Fitting a minibinder to holo-ACP synthase

The chosen site on holo-ACP synthase from Bacillaceae poses a mixed chemical problem. Exposed tryptophan, methionine and isoleucine side chains lie among arginines, lysines and acidic residues, so a binder must cover greasy surface while accommodating charges that are costly to take out of water.

Target sequence: MNGIGIDLVDVERIKTLYERWGIRPLQMIFTQEELNLTKSKTQDFNWNSLAGRYALKEAIIKSLPNTQIFSLKDIEILRGHSKEPVINLKGKAADSFSHLQWRCSISHDKNLATAIAMNIGGSQ

The starting design is a helical minibinder of 81 residues: SEDIVDLFDWIFDLFFDDDDRVERRIDRLMEEFDELRAEGELSDRVVRAAKRILRRFKRNGEYDADEIHRELRRLARRAER

Predicted starting complex, target first:
Amino acid sequence: MNGIGIDLVDVERIKTLYERWGIRPLQMIFTQEELNLTKSKTQDFNWNSLAGRYALKEAIIKSLPNTQIFSLKDIEILRGHSKEPVINLKGKAADSFSHLQWRCSISHDKNLATAIAMNIGGSQ
Amino acid sequence: SEDIVDLFDWIFDLFFDDDDRVERRIDRLMEEFDELRAEGELSDRVVRAAKRILRRFKRNGEYDADEIHRELRRLARRAER
């Protein structure tokens, strides 16, 4: 089962962390590029988008075969041409897993974001 | 100053929620302390002390979140002197 992961995130939890502590908790989870990608035209964060990215990072960690933990910023979720999530591994994650191929999806319902990630790096 | 206590408090709020197994949460918190050391936000001495506390709770199976938080805050206060 080490090739698939799923996670569920309460969108309001992410927003509440920001409201209580400012930008520092977000900077621990997200790269600057990810923060830039999720800002609206009014410079407010898109909390659904941030929560979805957080859920995907967690799902990716859960999908990996070892128990080694690395920084959430080492799993950068960028945006493709069709607005799809694109996984960019950095740091320790890249050192160990840059050879893997990913299938992933993010979904939202009301105040929940969920993500699933499957690595197919062992495919023949 | 109060910067280290604030840092520990928001890290705990972020990574020590009740949605995951406590053991994974402790491991995640230790990794984030390592990142803070690498970024120069905390000294090697403070990070080693924090991780020693977390490893003790993990080793003893003592997963009371309030108690873990209180011990980390005590460390943060000592480090601010």

Every structure and outcome here comes from computational prediction, and none from a laboratory measurement. Each variant makes one or two swaps in the parent sequence, meaning the best design so far, and is compared with it.

1. W10I and E31R come together. On binder helix 1, W10 rests against the target's W21, R24, P25 and M28; on helix 2, E31 touches target I69 and F70 and forms a salt bridge with K92. The pair is predicted to improve binding, and both swaps enter the parent sequence. I10 reaches the same residues with less bulk, while R31 keeps only I69. A compact side chain may suit the patch around target M28, but neither swap can be credited alone.

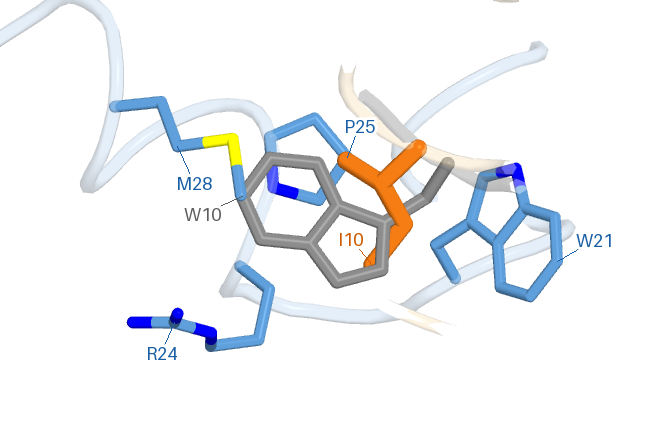
W10I beside target W21, R24, P25 and M28, with the old side chain in gray, the new one in orange and target residues in blue. These views use one predicted model apiece and draw its polar contacts as dashes; the description keeps to bonds found in a majority of the models.

2. E41V replaces a binder loop glutamate that forms a salt bridge with target R24. Predicted binding is essentially unchanged, so E41 stays. The valine only grazes that arginine, and some helix 1 contacts rearrange. An exposed ion pair may be worth little here, since water already stabilizes both charges.

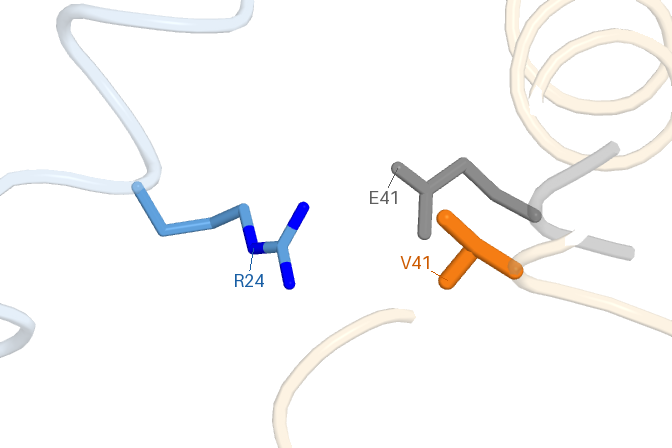
E41V beside target R24.

3. I10Y changes the helix 1 isoleucine that lies against target W21, R24, P25 and M28. This swap is predicted to impair binding severely and is dropped. The binder can no longer be placed with confidence, leaving no contacts to interpret. Size alone is an unlikely cause, because the larger tryptophan fits in the starting design; tyrosine's shape or its hydroxyl may be the difficulty.

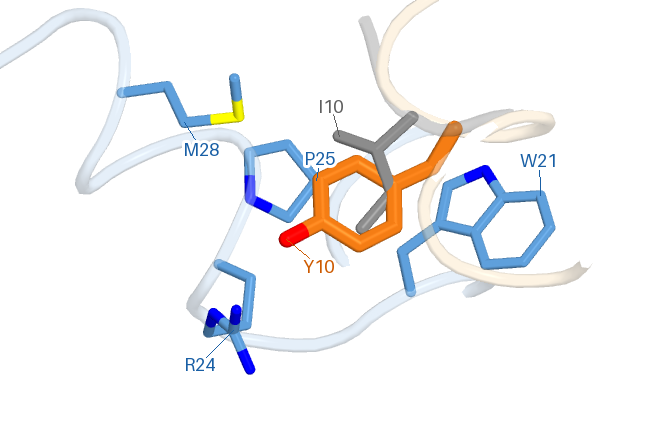
I10Y with target W21, R24, P25 and M28.

4. R31V revisits helix 2, where the arginine touches only target I69. The variant is predicted to improve binding and becomes the parent sequence. V31 meets target I69, F70 and S71, and binder D27 also settles against I69. A short nonpolar side chain probably matches this largely hydrophobic loop better than a long, flexible, charged one.

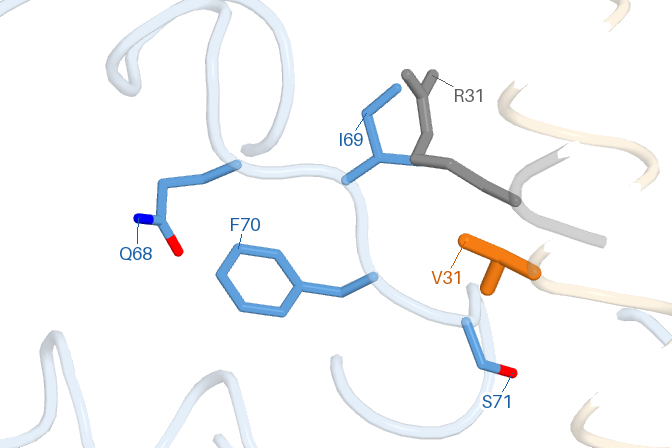
R31V beside target Q68, I69, F70 and S71.

5. D27E adds a methylene to a helix 2 aspartate that leans on target I69. The prediction for binding hardly moves, and D27 is retained. Glutamate carries the same charge and touches the same isoleucine, so its extra reach appears to find nothing useful.

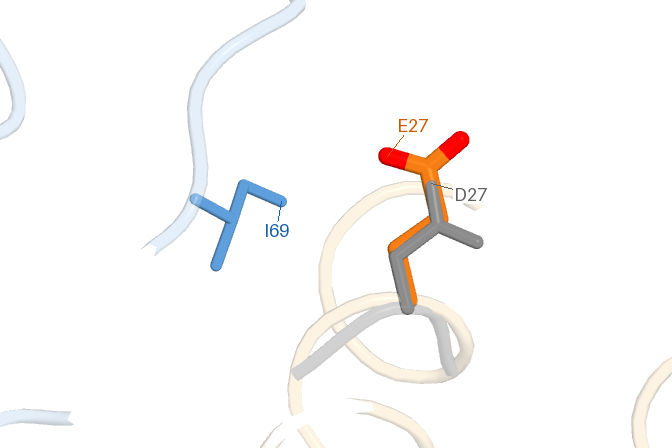
D27E next to target I69.

6. I10M puts an unbranched side chain on helix 1, where isoleucine now contacts target W21, P25 and M28. Binding is predicted to stay about the same, and the parent sequence keeps I10. Methionine covers those residues plus target R24, while other contacts come and go. The patch seems to accept either medium-sized, nonaromatic hydrophobic side chain.

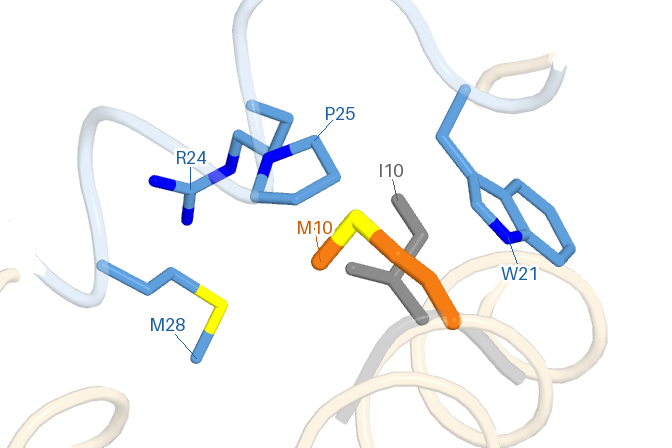
I10M among target W21, R24, P25 and M28.

7. E32K reverses the charge of a helix 2 residue lying against target S71. The reversal is predicted to impair binding and is not kept. K32 touches target M28 and hydrogen-bonds to its backbone, but binder L14, F15 and V31 lose contact with target P25, M28 and F70, respectively. The lost packing may outweigh the new bond, and a positive charge may be unwelcome near target K73.

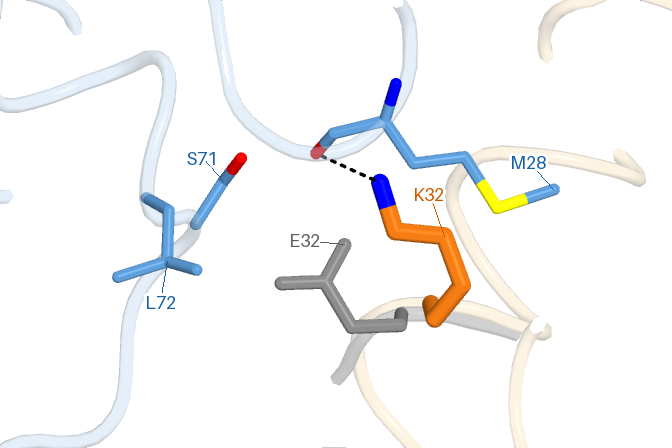
E32K with target M28, S71 and L72.

8. E32Y gives the same binder position, beside target S71, a neutral aromatic ring. No clear change in binding is predicted, so E32 remains. Tyrosine lies against target M28 and S71 and hydrogen-bonds to S71 and the backbones of M28 and L72, while binder F15 loses M28. These additions may only repay the cost of burying polar groups. Tolerance of the ring also suggests that lysine's problem is charge more than bulk.

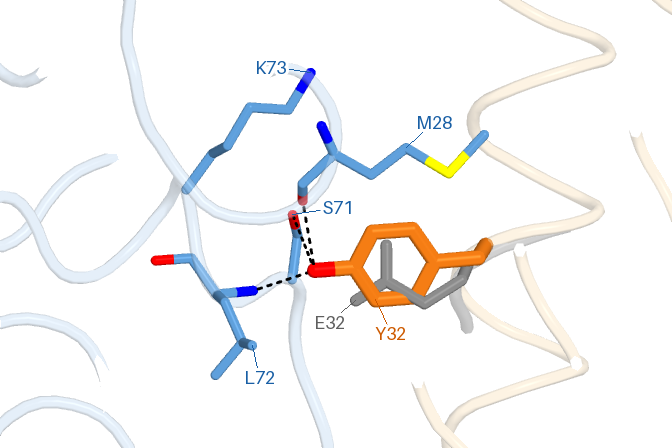
E32Y with target M28, S71, L72 and K73.

9. E32R and E35R replace two helix 2 glutamates that both touch target S71, with E35 also close to the negative charge of target D74. Together they are predicted to impair binding greatly, and both are discarded. R35 forms a salt bridge with D74, but R32 makes only glancing contact, the binder shifts, and its L14 and V31 lose target P25 and F70, respectively. One ion pair apparently cannot offset the disturbance, though the blame cannot be divided between the swaps.

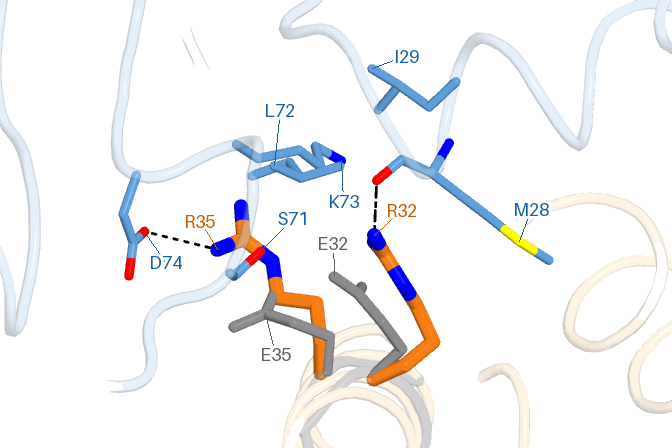
E32R and E35R with target M28, I29, S71, L72, K73 and D74.

10. L14I moves the branch point of a helix 1 side chain that sits against target P25, M28 and I29, while the residue's backbone hydrogen-bonds to target R13. This swap is predicted to improve binding and joins the parent sequence. I14 preserves all those interactions and adds target L17. Since the two side chains are isomers, the gain probably comes from a closer match of shape.

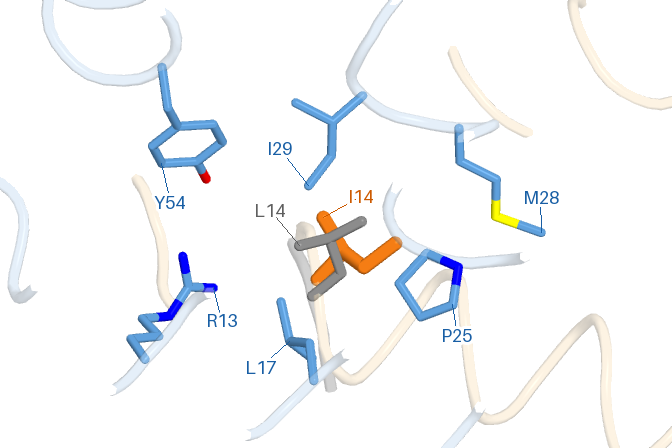
L14I among target R13, L17, P25, M28, I29 and Y54.

11. A49S adds a hydroxyl on binder helix 3, at a position with no consistent target contact. Predicted binding holds level, and the alanine stays. Serine likewise finds no lasting partner on the target, as expected for a position away from the interface.

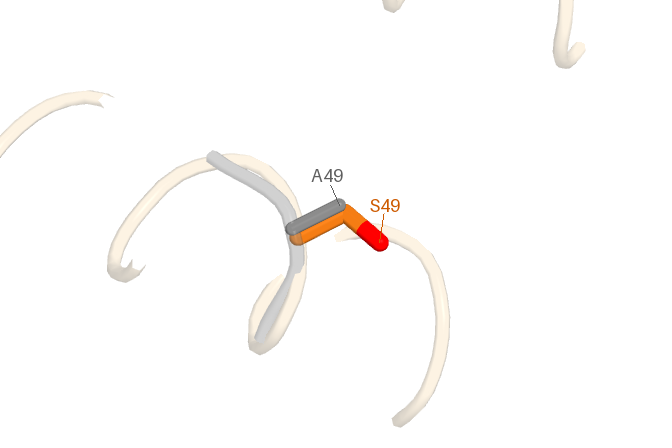
A49S, with no target residue near enough to be drawn.

12. F15Y is paired with V47A. On binder helix 1, F15 nestles against target M28 and L72, whereas V47 on helix 3 has no regular contact with the target. The combination is predicted to impair binding and is set aside. Y15 keeps L72 but loses M28, A47 remains out of contact, and the binder's R24 lets go of target N66 and I69. The hydroxyl could disturb the interface, or the smaller alanine could loosen the binder's fold; this variant cannot separate the two.

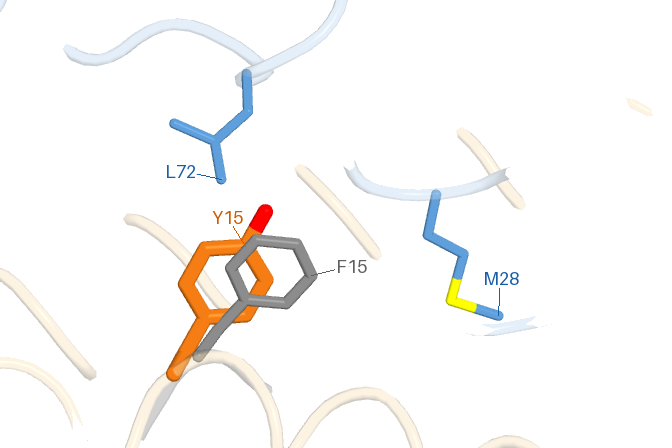
F15Y beside target M28 and L72.

13. E2F alters a loop residue near the binder's N terminus that forms a salt bridge with target R24. The swap is predicted to impair binding, so E2 is kept. Phenylalanine lies against target W21 and R24. Binder E41 also loses its bridge to that arginine, although binder E39 gains one. The new packing seems a poor trade for the original arrangement of charges.

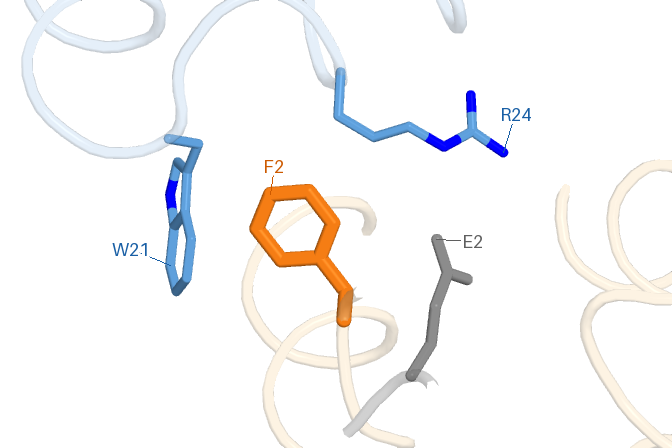
E2F with target W21 and R24, the old binder laid onto the new pose.

14. D9Q replaces a helix 1 aspartate touching target W21 with a longer, neutral amide. It is predicted to impair binding, and the parent sequence stands. Q9 still touches W21, so the local contacts do not explain the result. Farther off, binder R24 and E32 lose hydrogen bonds to the backbones of target N66 and L72, which may reflect a subtle change in seating.

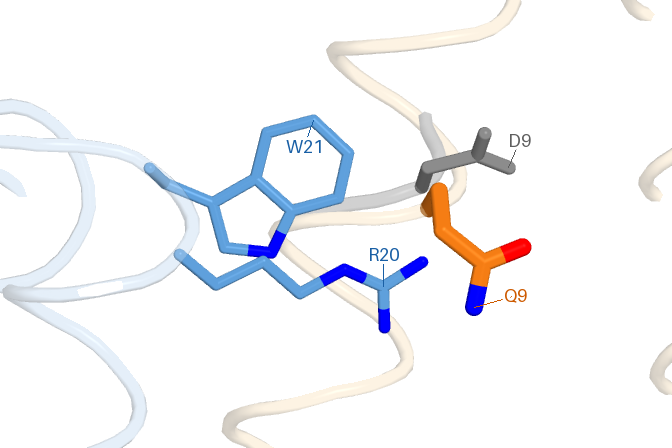
D9Q beside target R20 and W21.

15. D13W and R24T alter binder helices 1 and 2. D13 forms a salt bridge with target R20 and a hydrogen bond to W21, while binder R24 touches target N66 and I69 and bonds to the N66 backbone. The double swap is predicted to impair binding and is not carried forward. W13 lies against target R13, L17 and W21 and makes a backbone hydrogen bond to R13, but T24 scarcely reaches N66 or I69. Losing the original polar links at either position could account for the decline.

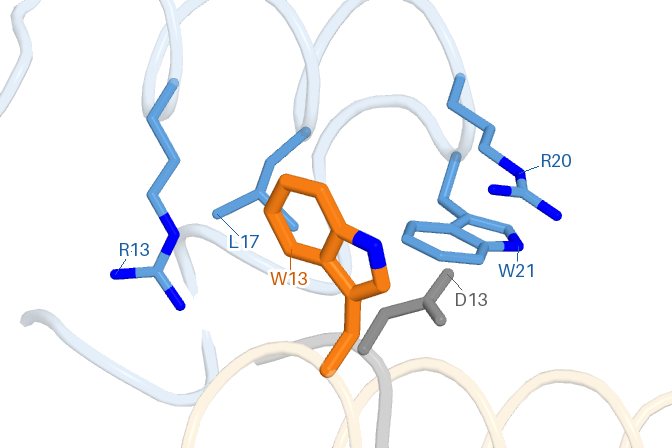
D13W with target R13, L17, R20 and W21.

16. F15Y now appears alone, changing the helix 1 ring that contacts target M28 and L72. By itself it is predicted to impair binding, and F15 stays. Tyrosine again holds L72 and loses M28, while binder R24 and E32 give up contacts. The setback in variant 12 therefore need not involve V47A, and a hydroxyl is probably ill suited to this nonpolar spot.

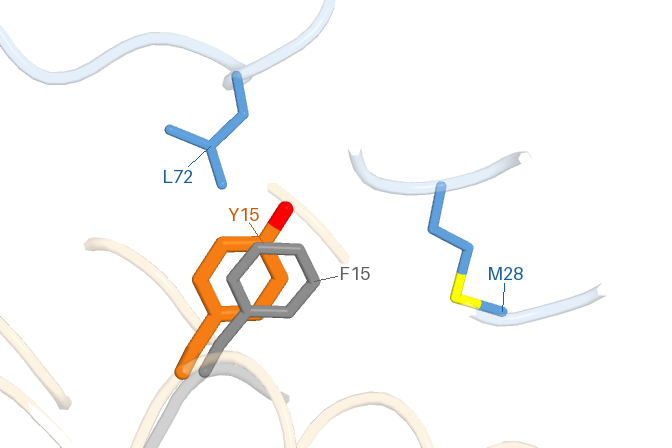
F15Y with target M28 and L72.

17. E35M removes a helix 2 carboxylate that sits near the similarly charged target D74. Modelled binding is about equal to that of the parent sequence, which keeps E35. Methionine rests on target S71 and K73, while binder R24 loses its hydrogen bond to the target N66 backbone. Any benefit from easing the repulsion appears small or is cancelled elsewhere.

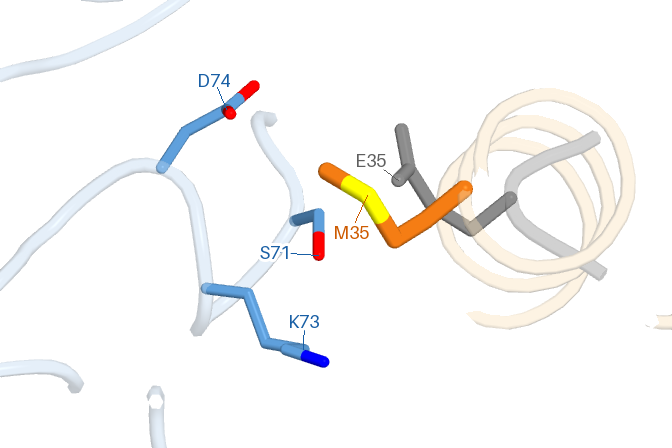
E35M beside target S71, K73 and D74.

18. E35L puts a branched hydrophobic residue in place of that same glutamate near target D74. Leucine is predicted to impair binding and is not adopted. It touches only target S71, and binder R24 and D27 both come away from target I69, with R24 also losing its bond to N66. Because methionine is tolerated, leucine's shape is a likelier cause than the missing charge.

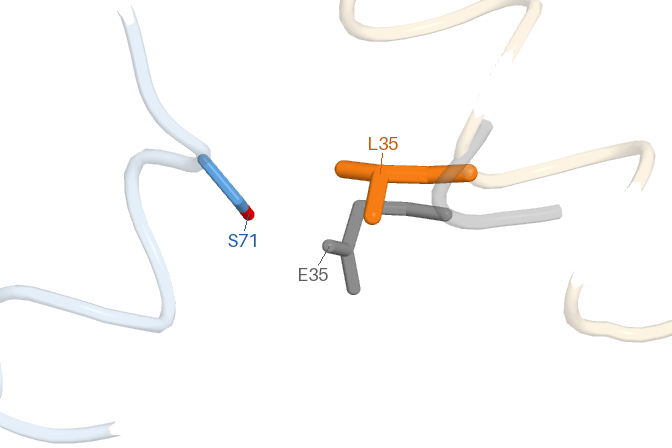
E35L next to target S71.

The best design overall is variant 10, which carries W10I, L14I and E31V relative to the start, the last by way of arginine. Together these swaps are predicted to improve binding greatly, and the interface is modelled with confidence.

Final sequence: SEDIVDLFDIIFDIFFDDDDRVERRIDRLMVEFDELRAEGELSDRVVRAAKRILRRFKRNGEYDADEIHRELRRLARRAER

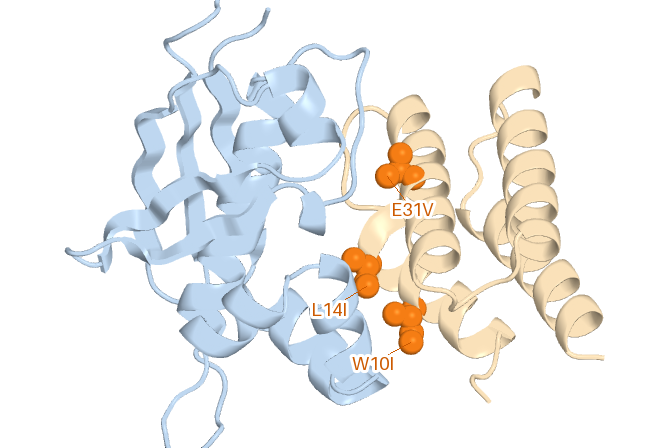
The whole final complex, with the target in pale blue, the binder in pale orange and the side chains that differ from the start as orange spheres.

The predictions favor a binder whose helix 1 lays closely fitting hydrophobic side chains around target M28. That means isoleucine or methionine at binder position 10, isoleucine over leucine at 14, and phenylalanine at 15, with tyrosine avoided at both 10 and 15. On helix 2, they favor a compact valine over arginine at 31, facing target I69, F70 and S71.

Around this center, the predictions favor keeping the binder's polar residues: E2 by target R24, D9 by target W21 and, on the evidence of a joint swap only, D13 by target R20 and binder R24 by target N66. Binder position 32 accepts glutamate or tyrosine, and 35 accepts glutamate or methionine. Lysine at 32, leucine at 35 and especially arginines at both are disfavored. Extra contacts alone are a poor guide at this site, where predicted binding seems to depend on adding them without unsettling the packing already in place.